# Designing a minibinder for a Burkholderiaceae DUF4115 domain-containing protein

Target sequence: RAGVSAAAPAQPASVAVAAGQSMVELKVKQDSWFSVRDKSGKELFSGLVRGGEAKQVAGDGPFKVTIGNKAGLDTVAFDGKPVDPAKYSAARGNVARFTLP

Starting binder sequence: QSLRDYMREFERIANDKSLSPEERLNKLQNQTWKMLAFIERNPKKDPKMRRIYERVKPIGKMAMQIPDDDPDSYEAMHRKMVRGYNKAKKEYQ

Predicted structure:
Amino acid sequence: RAGVSAAAPAQPASVAVAAGQSMVELKVKQDSWFSVRDKSGKELFSGLVRGGEAKQVAGDGPFKVTIGNKAGLDTVAFDGKPVDPAKYSAARGNVARFTLP
Amino acid sequence: QSLRDYMREFERIANDKSLSPEERLNKLQNQTWKMLAFIERNPKKDPKMRRIYERVKPIGKMAMQIPDDDPDSYEAMHRKMVRGYNKAKKEYQ
Repeated sequence: RAGVSAAAPAQPASVAVAAGQSMVELKVKQDSWFSVRDKSGKELFSGLVRGGEAKQVAGDGPFKVTIGNKAGLDTVAFDGKPVDPAKYSAARGNVARFTLP
Repeated sequence: QSLRDYMREFERIANDKSLSPEERLNKLQNQTWKMLAFIERNPKKDPKMRRIYERVKPIGKMAMQIPDDDPDSYEAMHRKMVRGYNKAKKEYQ
């Protein structure tokens, strides 16, 4: 039960996770906008993730996640485990919004 | 690629009547995010570029909203984005 995952195939930028915190990772095939808010509504990250790259964000869950250019998504992971695509594939249009866990 | 190139593409998408309202909005949202990313990568302390950023940033935030799934809602968001863009364009000129 390591607090940090450093799987070799993932894009590197490991983010340290404090005890009691969780981590969201977004991997994209195309440039996609990624926004994460923590349980208090504070924006932990908002920005473009370039195609072929990944972005990790750590904080106090549950998270509110918004993804622009949903078609460019590869995977979403929560605490190192892939999120069921049903969490974000049901959203209509080019924007997905969901909570994690 | 230059800021003018991103602006030209935004305008082309905004005026493309061959796209459905949803398709046009989706492409316009994506173009807004690309333009914001370009501006954010530019480290120059150009007062003109800074003013353009402050005008485009709210459009990018608006683009993160999910409109109701109907043509009127897509068109309303489109109009808001185009209005914000036109204000930003005036600062660029």

All structures and binding effects here are predictions from computer-generated interfaces, not measurements.

## Design 1: E40F, Q65L, I66D

Do E40F, Q65L and I66D leave the starting binder's affinity intact?

Result: No, predicted affinity drops. The binder's loop residue I66 rests against target V95, while its E40 and Q65 only graze the target. The variant has no reliable binding pose. Putting a charge beside a hydrophobic valine may contribute, but the three changes cannot be separated. The starting binder remains the incumbent, the best design so far.

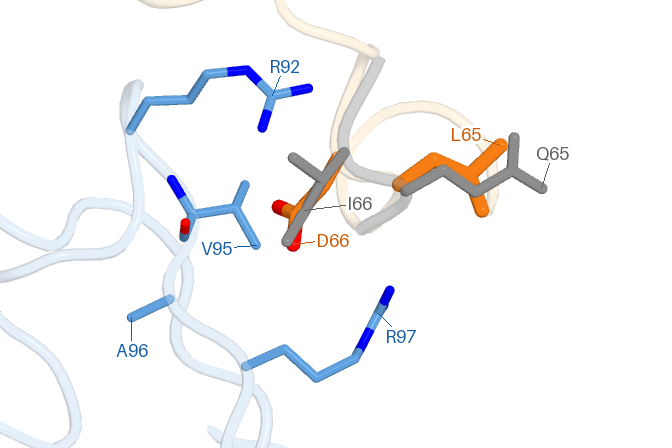
I66D and Q65L are overlaid on the earlier pose near target R92, V95 and R97, with old side chains gray, new ones orange and target residues blue. Here and below, any dashes link polar atoms that lie close in one sampled model; the text follows the consensus of the predictions, so the two can differ.

## Design 2: A37P, K61M, I66M

What would you expect if A37P, K61M and I66M were applied to the binder?

Result: Expect much weaker binding. In the incumbent, A37 meets target L48, I66 meets target V95, and K61 brushes target E43 and S46. The variant cannot be placed with confidence. Proline may disrupt binder helix 2, though either methionine could also matter.

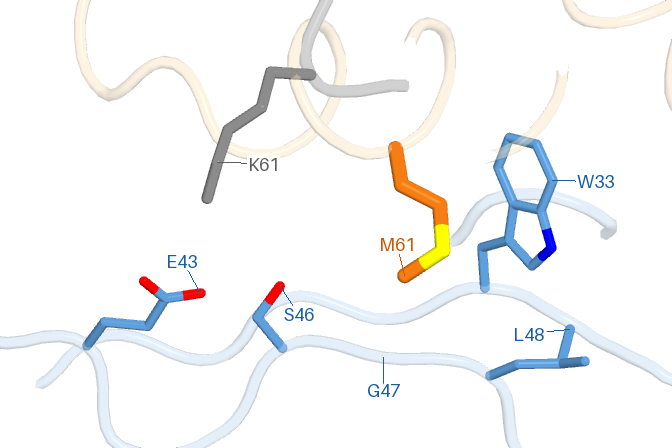
K61M is shown with target W33, E43, S46 and L48.

## Design 3: I66P

Is the I66P variant worse at binding the target than the incumbent?

Result: Yes, it is predicted to be worse. Isoleucine packs against target V95, and with proline no dependable pose emerges. Proline is also nonpolar, so its shorter reach or its constraint on the binder's loop may be the problem.

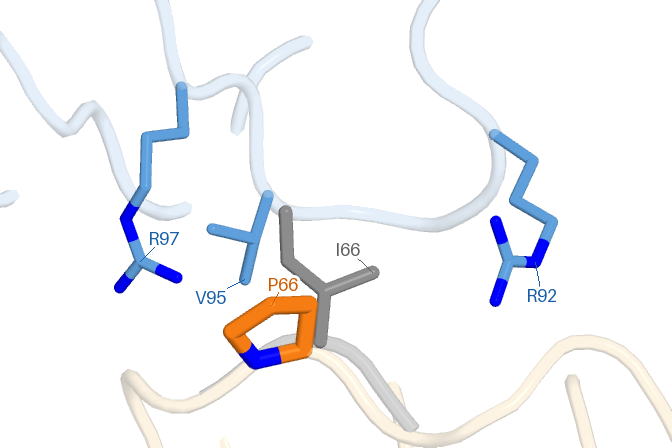
I66P is overlaid on the earlier pose beside target R92, V95 and R97.

## Design 4: Q29R, L36Y, A37V, K61G

Do Q29R, L36Y, A37V and K61G leave the binder's affinity intact?

Result: No, computed affinity drops sharply. Binder L36 and A37 sit against target W33 and L48, respectively, while binder Q29 and K61 are peripheral. The variant's placement is uncertain. Larger side chains at 36 and 37 could crowd the interface, and glycine could loosen helix 3.

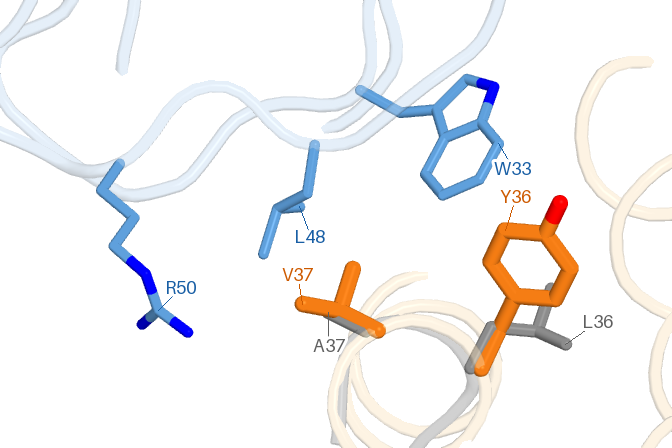
L36Y and A37V are overlaid on the earlier pose with target W33, L48 and R50.

## Design 5: E40R, M64V, D69E

What would you expect from a binder carrying E40R, M64V and D69E?

Result: Expect far weaker binding. Binder M64, in helix 3, lies across target W33, S35 and T66 and makes a backbone hydrogen bond to target R97. Binder D69 leans on target R92, and binder E40 skims target W33. No convincing pose remains. Valine may be too short to replace methionine, although that change is not tested alone.

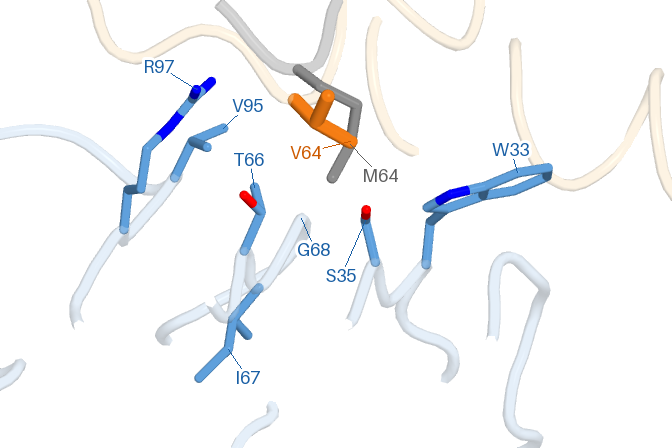
M64V is shown with target W33, S35, T66 and R97.

## Design 6: W33Y, K34R, P43L, K57A

Is the variant with W33Y, K34R, P43L and K57A worse at binding than the incumbent?

Result: No, it is predicted to be far better. Binder W33, in helix 2, touches target W33, G68, N69 and V95. Tyrosine gives up target V95 but adds target D31 and S32, a polar edge that may suit its hydroxyl. In helix 3, K57 has no lasting contact, whereas alanine nestles against target W33. Binder R34 only grazes target D31, and binder L43 makes no stable contact.

Binder L36 also gains target L48 and binder A37 gains target R50, although binder K61 approaches the like-charged target R37. Smaller residues at 33 and 57 may let the helices settle better, but no single change can take the credit. All four carry forward in the new incumbent.

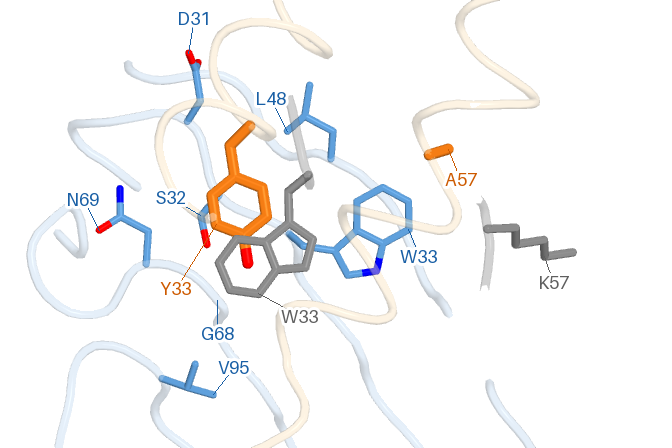
W33Y and K57A are shown with target D31, S32, W33, G68, N69 and V95.

## Design 7: I66Y

Does I66Y leave the binder's affinity intact?

Result: No, predicted affinity falls steeply. Binder I66 now contacts target V95 and R97, and the tyrosine variant finds no reliable pose. Together with I66P, this suggests that the site favors isoleucine's particular size and shape.

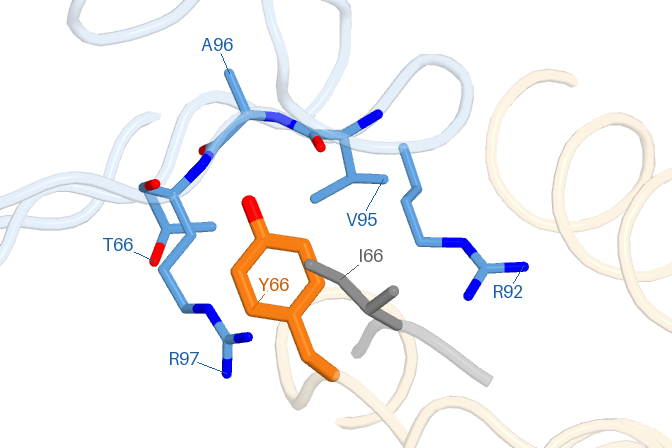
I66Y is shown with target R92, V95 and R97.

## Design 8: A57F

What would you expect if A57F were applied to the binder?

Result: Expect weaker binding. Phenylalanine still touches target W33, but binder Y33 loses target S32 and binder A37 loses target R50. The extra bulk on helix 3 may nudge helix 2 out of position.

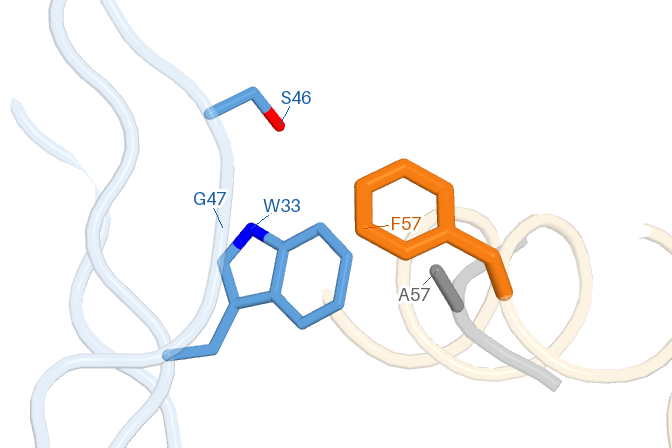
A57F is shown with target W33, S46 and G47.

## Design 9: L36R

Is the L36R variant worse at binding than the incumbent?

Result: Yes, it is predicted to be much worse. From helix 2, leucine bridges target W33 and L48. With arginine, the binder cannot be placed confidently, plausibly because burying a charge against this hydrophobic pair is costly.

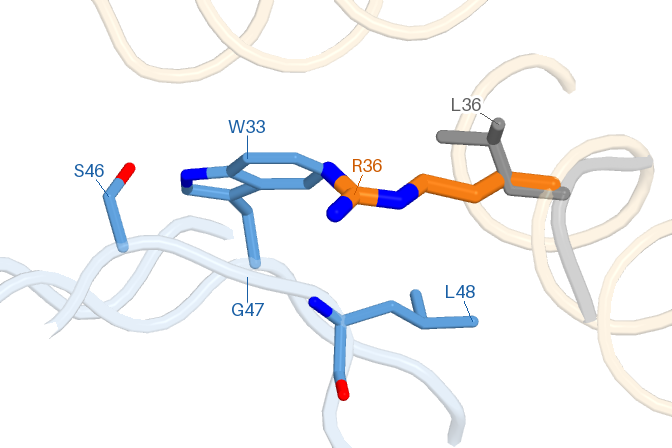
L36R is overlaid on the earlier pose near target W33 and L48.

## Design 10: A57I

Does A57I leave the binder's affinity intact?

Result: No, modelled affinity drops greatly. Isoleucine keeps the contact with target W33, but binder L36 loses target L48 and binder M64 loses target G68. Binder N26 gains target N94, and binder K61 leaves the like-charged target R37, apparently without compensating. As with phenylalanine, bulk at 57 seems to disturb packing elsewhere.

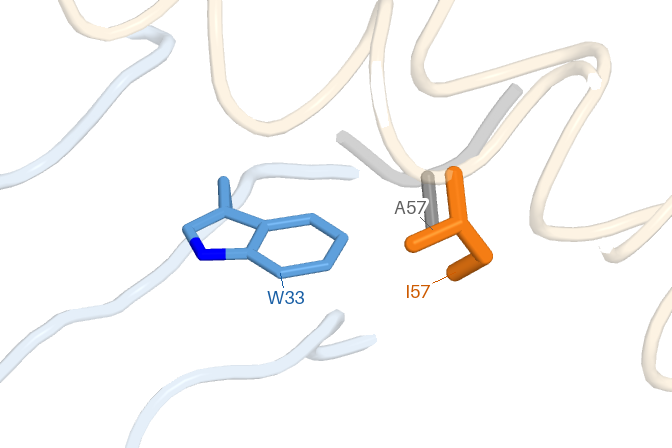
A57I is shown with target W33.

## Design 11: Y33Q

What would you expect if the binder carried Y33Q?

Result: Expect much weaker binding. Tyrosine spans target D31, S32, W33, G68 and N69, while glutamine yields no trustworthy pose. Glutamine can form hydrogen bonds but lacks a broad ring, which suggests that polarity alone is insufficient here.

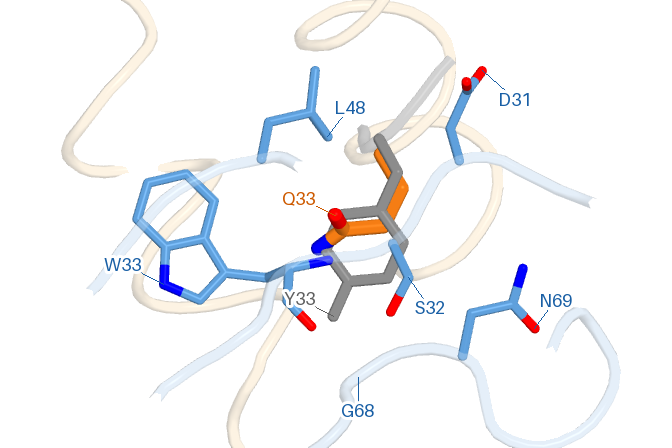
Y33Q is overlaid on the earlier pose with target D31, S32, W33, G68 and N69.

## Design 12: Q29E, Y33R, L36K, A57E

Is the variant with Q29E, Y33R, L36K and A57E worse at binding than the incumbent?

Result: Yes, its computed binding is far worse. Binder Y33, L36 and A57 all press on target W33, whereas binder Q29 hardly reaches target V95. The variant has no clear pose. Surrounding the target's tryptophan with charges is a likely cause, though each change's share is unknown.

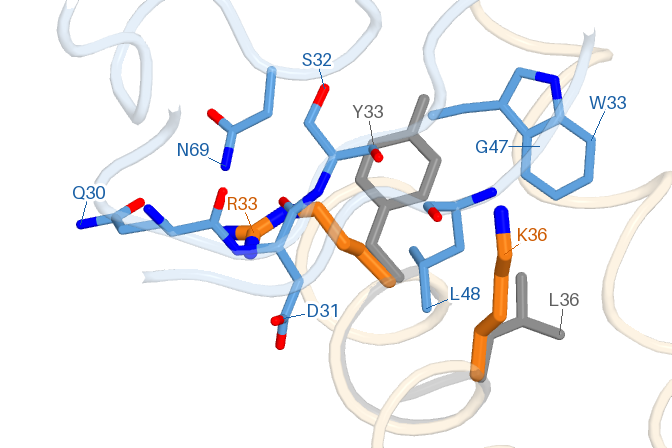
Y33R and L36K are overlaid on the earlier pose near target D31, W33, L48 and N69.

## Design 13: H78K

Does H78K leave the binder's affinity intact?

Result: No, predicted affinity actually increases. Neither histidine nor lysine at this helix 4 position makes lasting contact with the target. Elsewhere, binder M64 loses target G68, and binder D69 loses a salt bridge to target R92. The contacts do not explain the gain. H78K carries forward in the new incumbent.

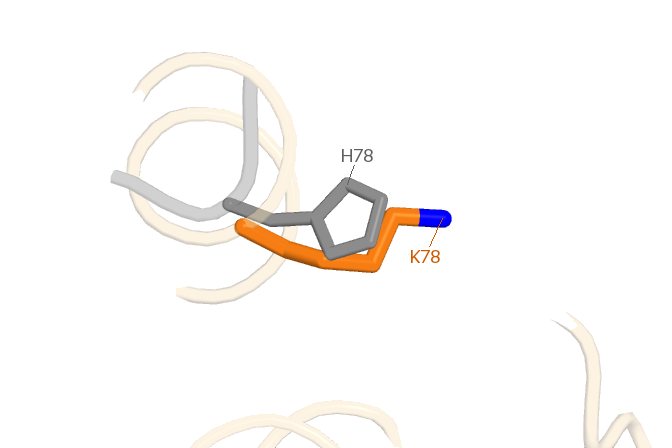
H78K is shown with no target residue near enough to draw.

## Design 14: L36M

What would you expect if L36M were applied to the binder?

Result: Expect far weaker binding. Leucine fits against target W33 and L48, but methionine gives no dependable pose despite also being hydrophobic. Since arginine fares badly too, leucine's branched shape may matter as well as its nonpolar character.

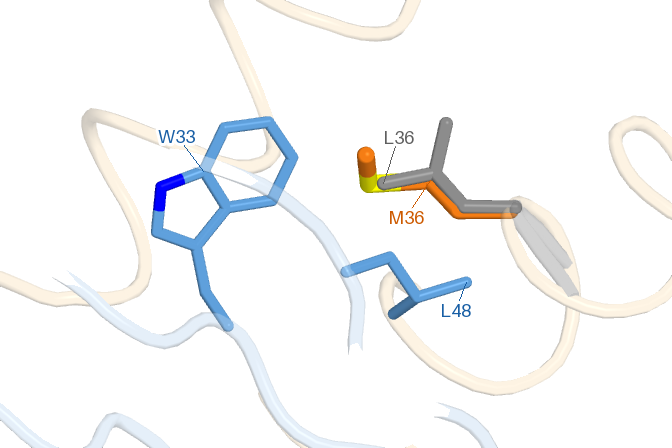
L36M is overlaid on the earlier pose beside target W33 and L48.

## Design 15: A57D

Is the A57D variant worse at binding than the incumbent?

Result: Yes, it is predicted to be much worse. Alanine's methyl group rests on target W33, and with aspartate the binder's placement becomes uncertain. Aspartate adds size and charge where space seems tight, and it is also less favorable in a helix.

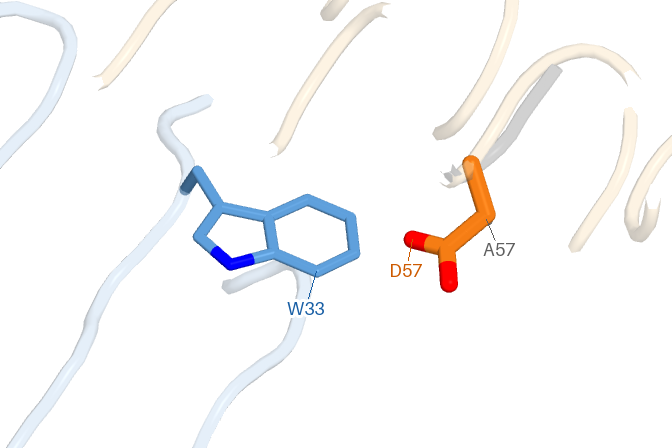
A57D is overlaid on the earlier pose next to target W33.

## Design 16: Y33H, E40Y, A57I

Do Y33H, E40Y and A57I leave the binder's affinity intact?

Result: No, computed affinity falls sharply. In the incumbent, Y33 covers a patch that now includes target L48, E40 forms a salt bridge with target R50, and A57 meets target W33. The variant has a smaller ring at 33, no charge at 40 and no reliable pose. A57I alone is already costly in design 10, so the other changes' effects are unclear.

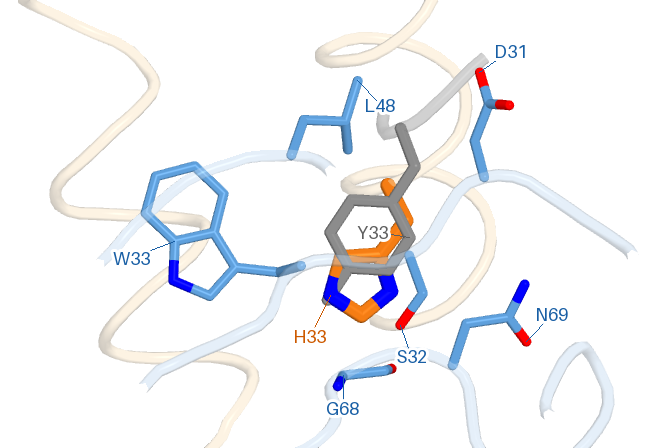
Y33H is shown with target D31, S32, W33, L48, G68 and N69.

## Design 17: A37K

What would you expect from a binder carrying A37K?

Result: Expect much weaker binding. On helix 2, alanine tucks against target D31 and R50, while lysine leaves no convincing pose. Lysine could in principle pair with the aspartate, but crowding or repulsion from the arginine may outweigh that.

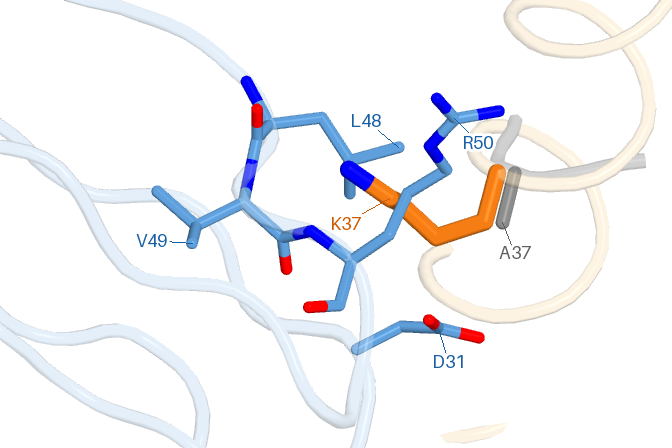
A37K is overlaid on the earlier pose with target D31, L48 and R50.

## Design 18: I52V, V56L, Q65E

Is the variant with I52V, V56L and Q65E worse at binding than the incumbent?

Result: No, it is predicted to be better. Binder positions 52 and 56, in helix 3, have no persistent target contact before or after. In the binder's loop, Q65 brushes target V95 and R97, while glutamate holds no stable contact. Binder M64 regains target G68. Subtle repacking of helix 3 is possible, but the contacts single out no cause. All three changes carry forward in the new incumbent.

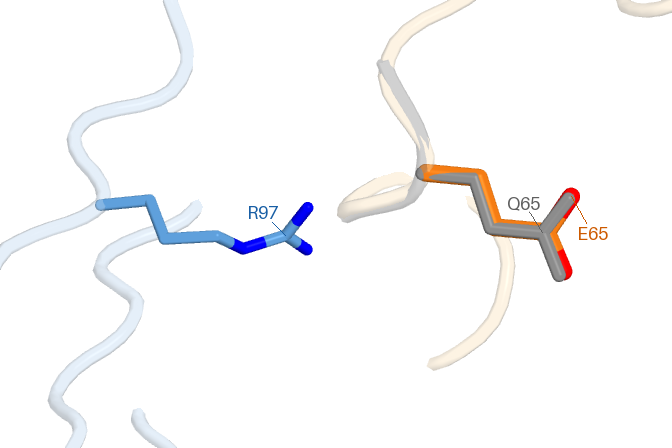
Q65E is shown with target R97.

## Design 19: Y33N, R34K, I59M, I66P

Do Y33N, R34K, I59M and I66P leave the binder's affinity intact?

Result: No, predicted affinity drops steeply. Binder Y33 covers the patch around target W33, and binder I66 meets target V95, while the binder's R34 and I59 make little or no contact. The variant cannot be placed reliably. Designs 3 and 11 point to the proline and the lost ring as likely contributors.

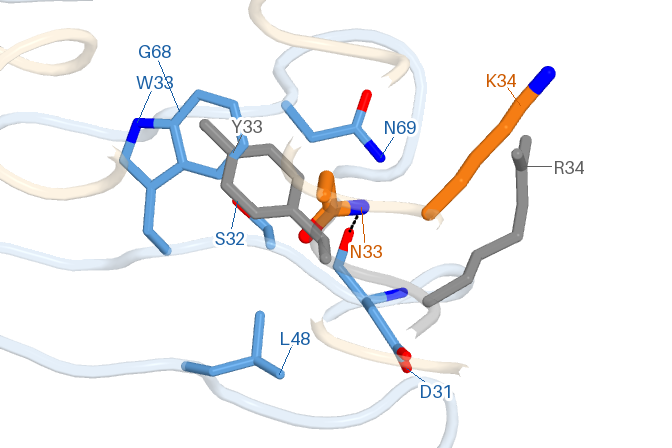
Y33N and R34K are shown with target D31, S32, W33, L48, G68 and N69.

## The final design

Design 18 is the best overall and is predicted to bind far better than the starting binder. It carries W33Y, K34R, P43L, I52V, V56L, K57A, Q65E and H78K.

Final binder sequence: QSLRDYMREFERIANDKSLSPEERLNKLQNQTYRMLAFIERNLKKDPKMRRVYERLAPIGKMAMEIPDDDPDSYEAMKRKMVRGYNKAKKEYQ

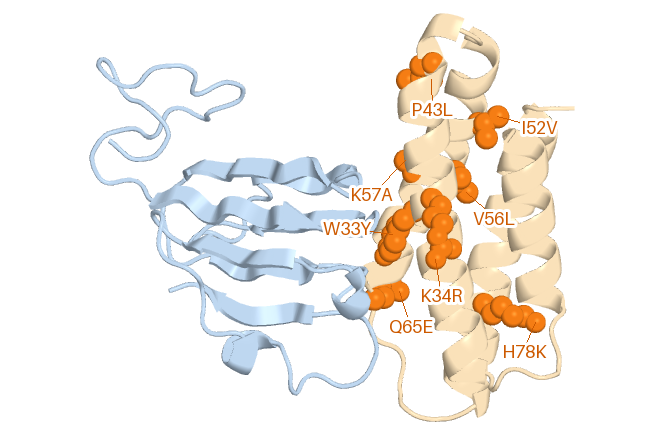
The final complex is shown with the target pale blue, the binder pale orange and side chains that differ from the start as orange spheres.

## What this target wants from a binder

The predictions favor a close fit around target W33, which sits on a strand and is enclosed by binder Y33, L36, A57, K61 and M64. Among the residues tried, they favor tyrosine's polar-tipped ring at binder position 33, leucine at 36, small alanines at 37 and 57, and isoleucine at 66 against target V95. A long, flexible methionine appears to suit 64, though the evidence comes from a combined change.

Polar contacts ring this core in the final model. Binder E40 and K61 form salt bridges with target R50 and E43, respectively, although that lysine also lies near target R37. Binder N30 hydrogen-bonds to target N94, and the binder's Y74 and P67 backbone hydrogen-bond to target R92. None of these is tested in isolation.

The predictions argue against bulk at binder position 57, charge at 36, 37 or 57, loss of the ring at 33, and proline or tyrosine at 66. Even methionine for leucine at 36 is costly. Once the core fits, they favor preserving it and exploring positions with little direct target contact, where the later gains arise.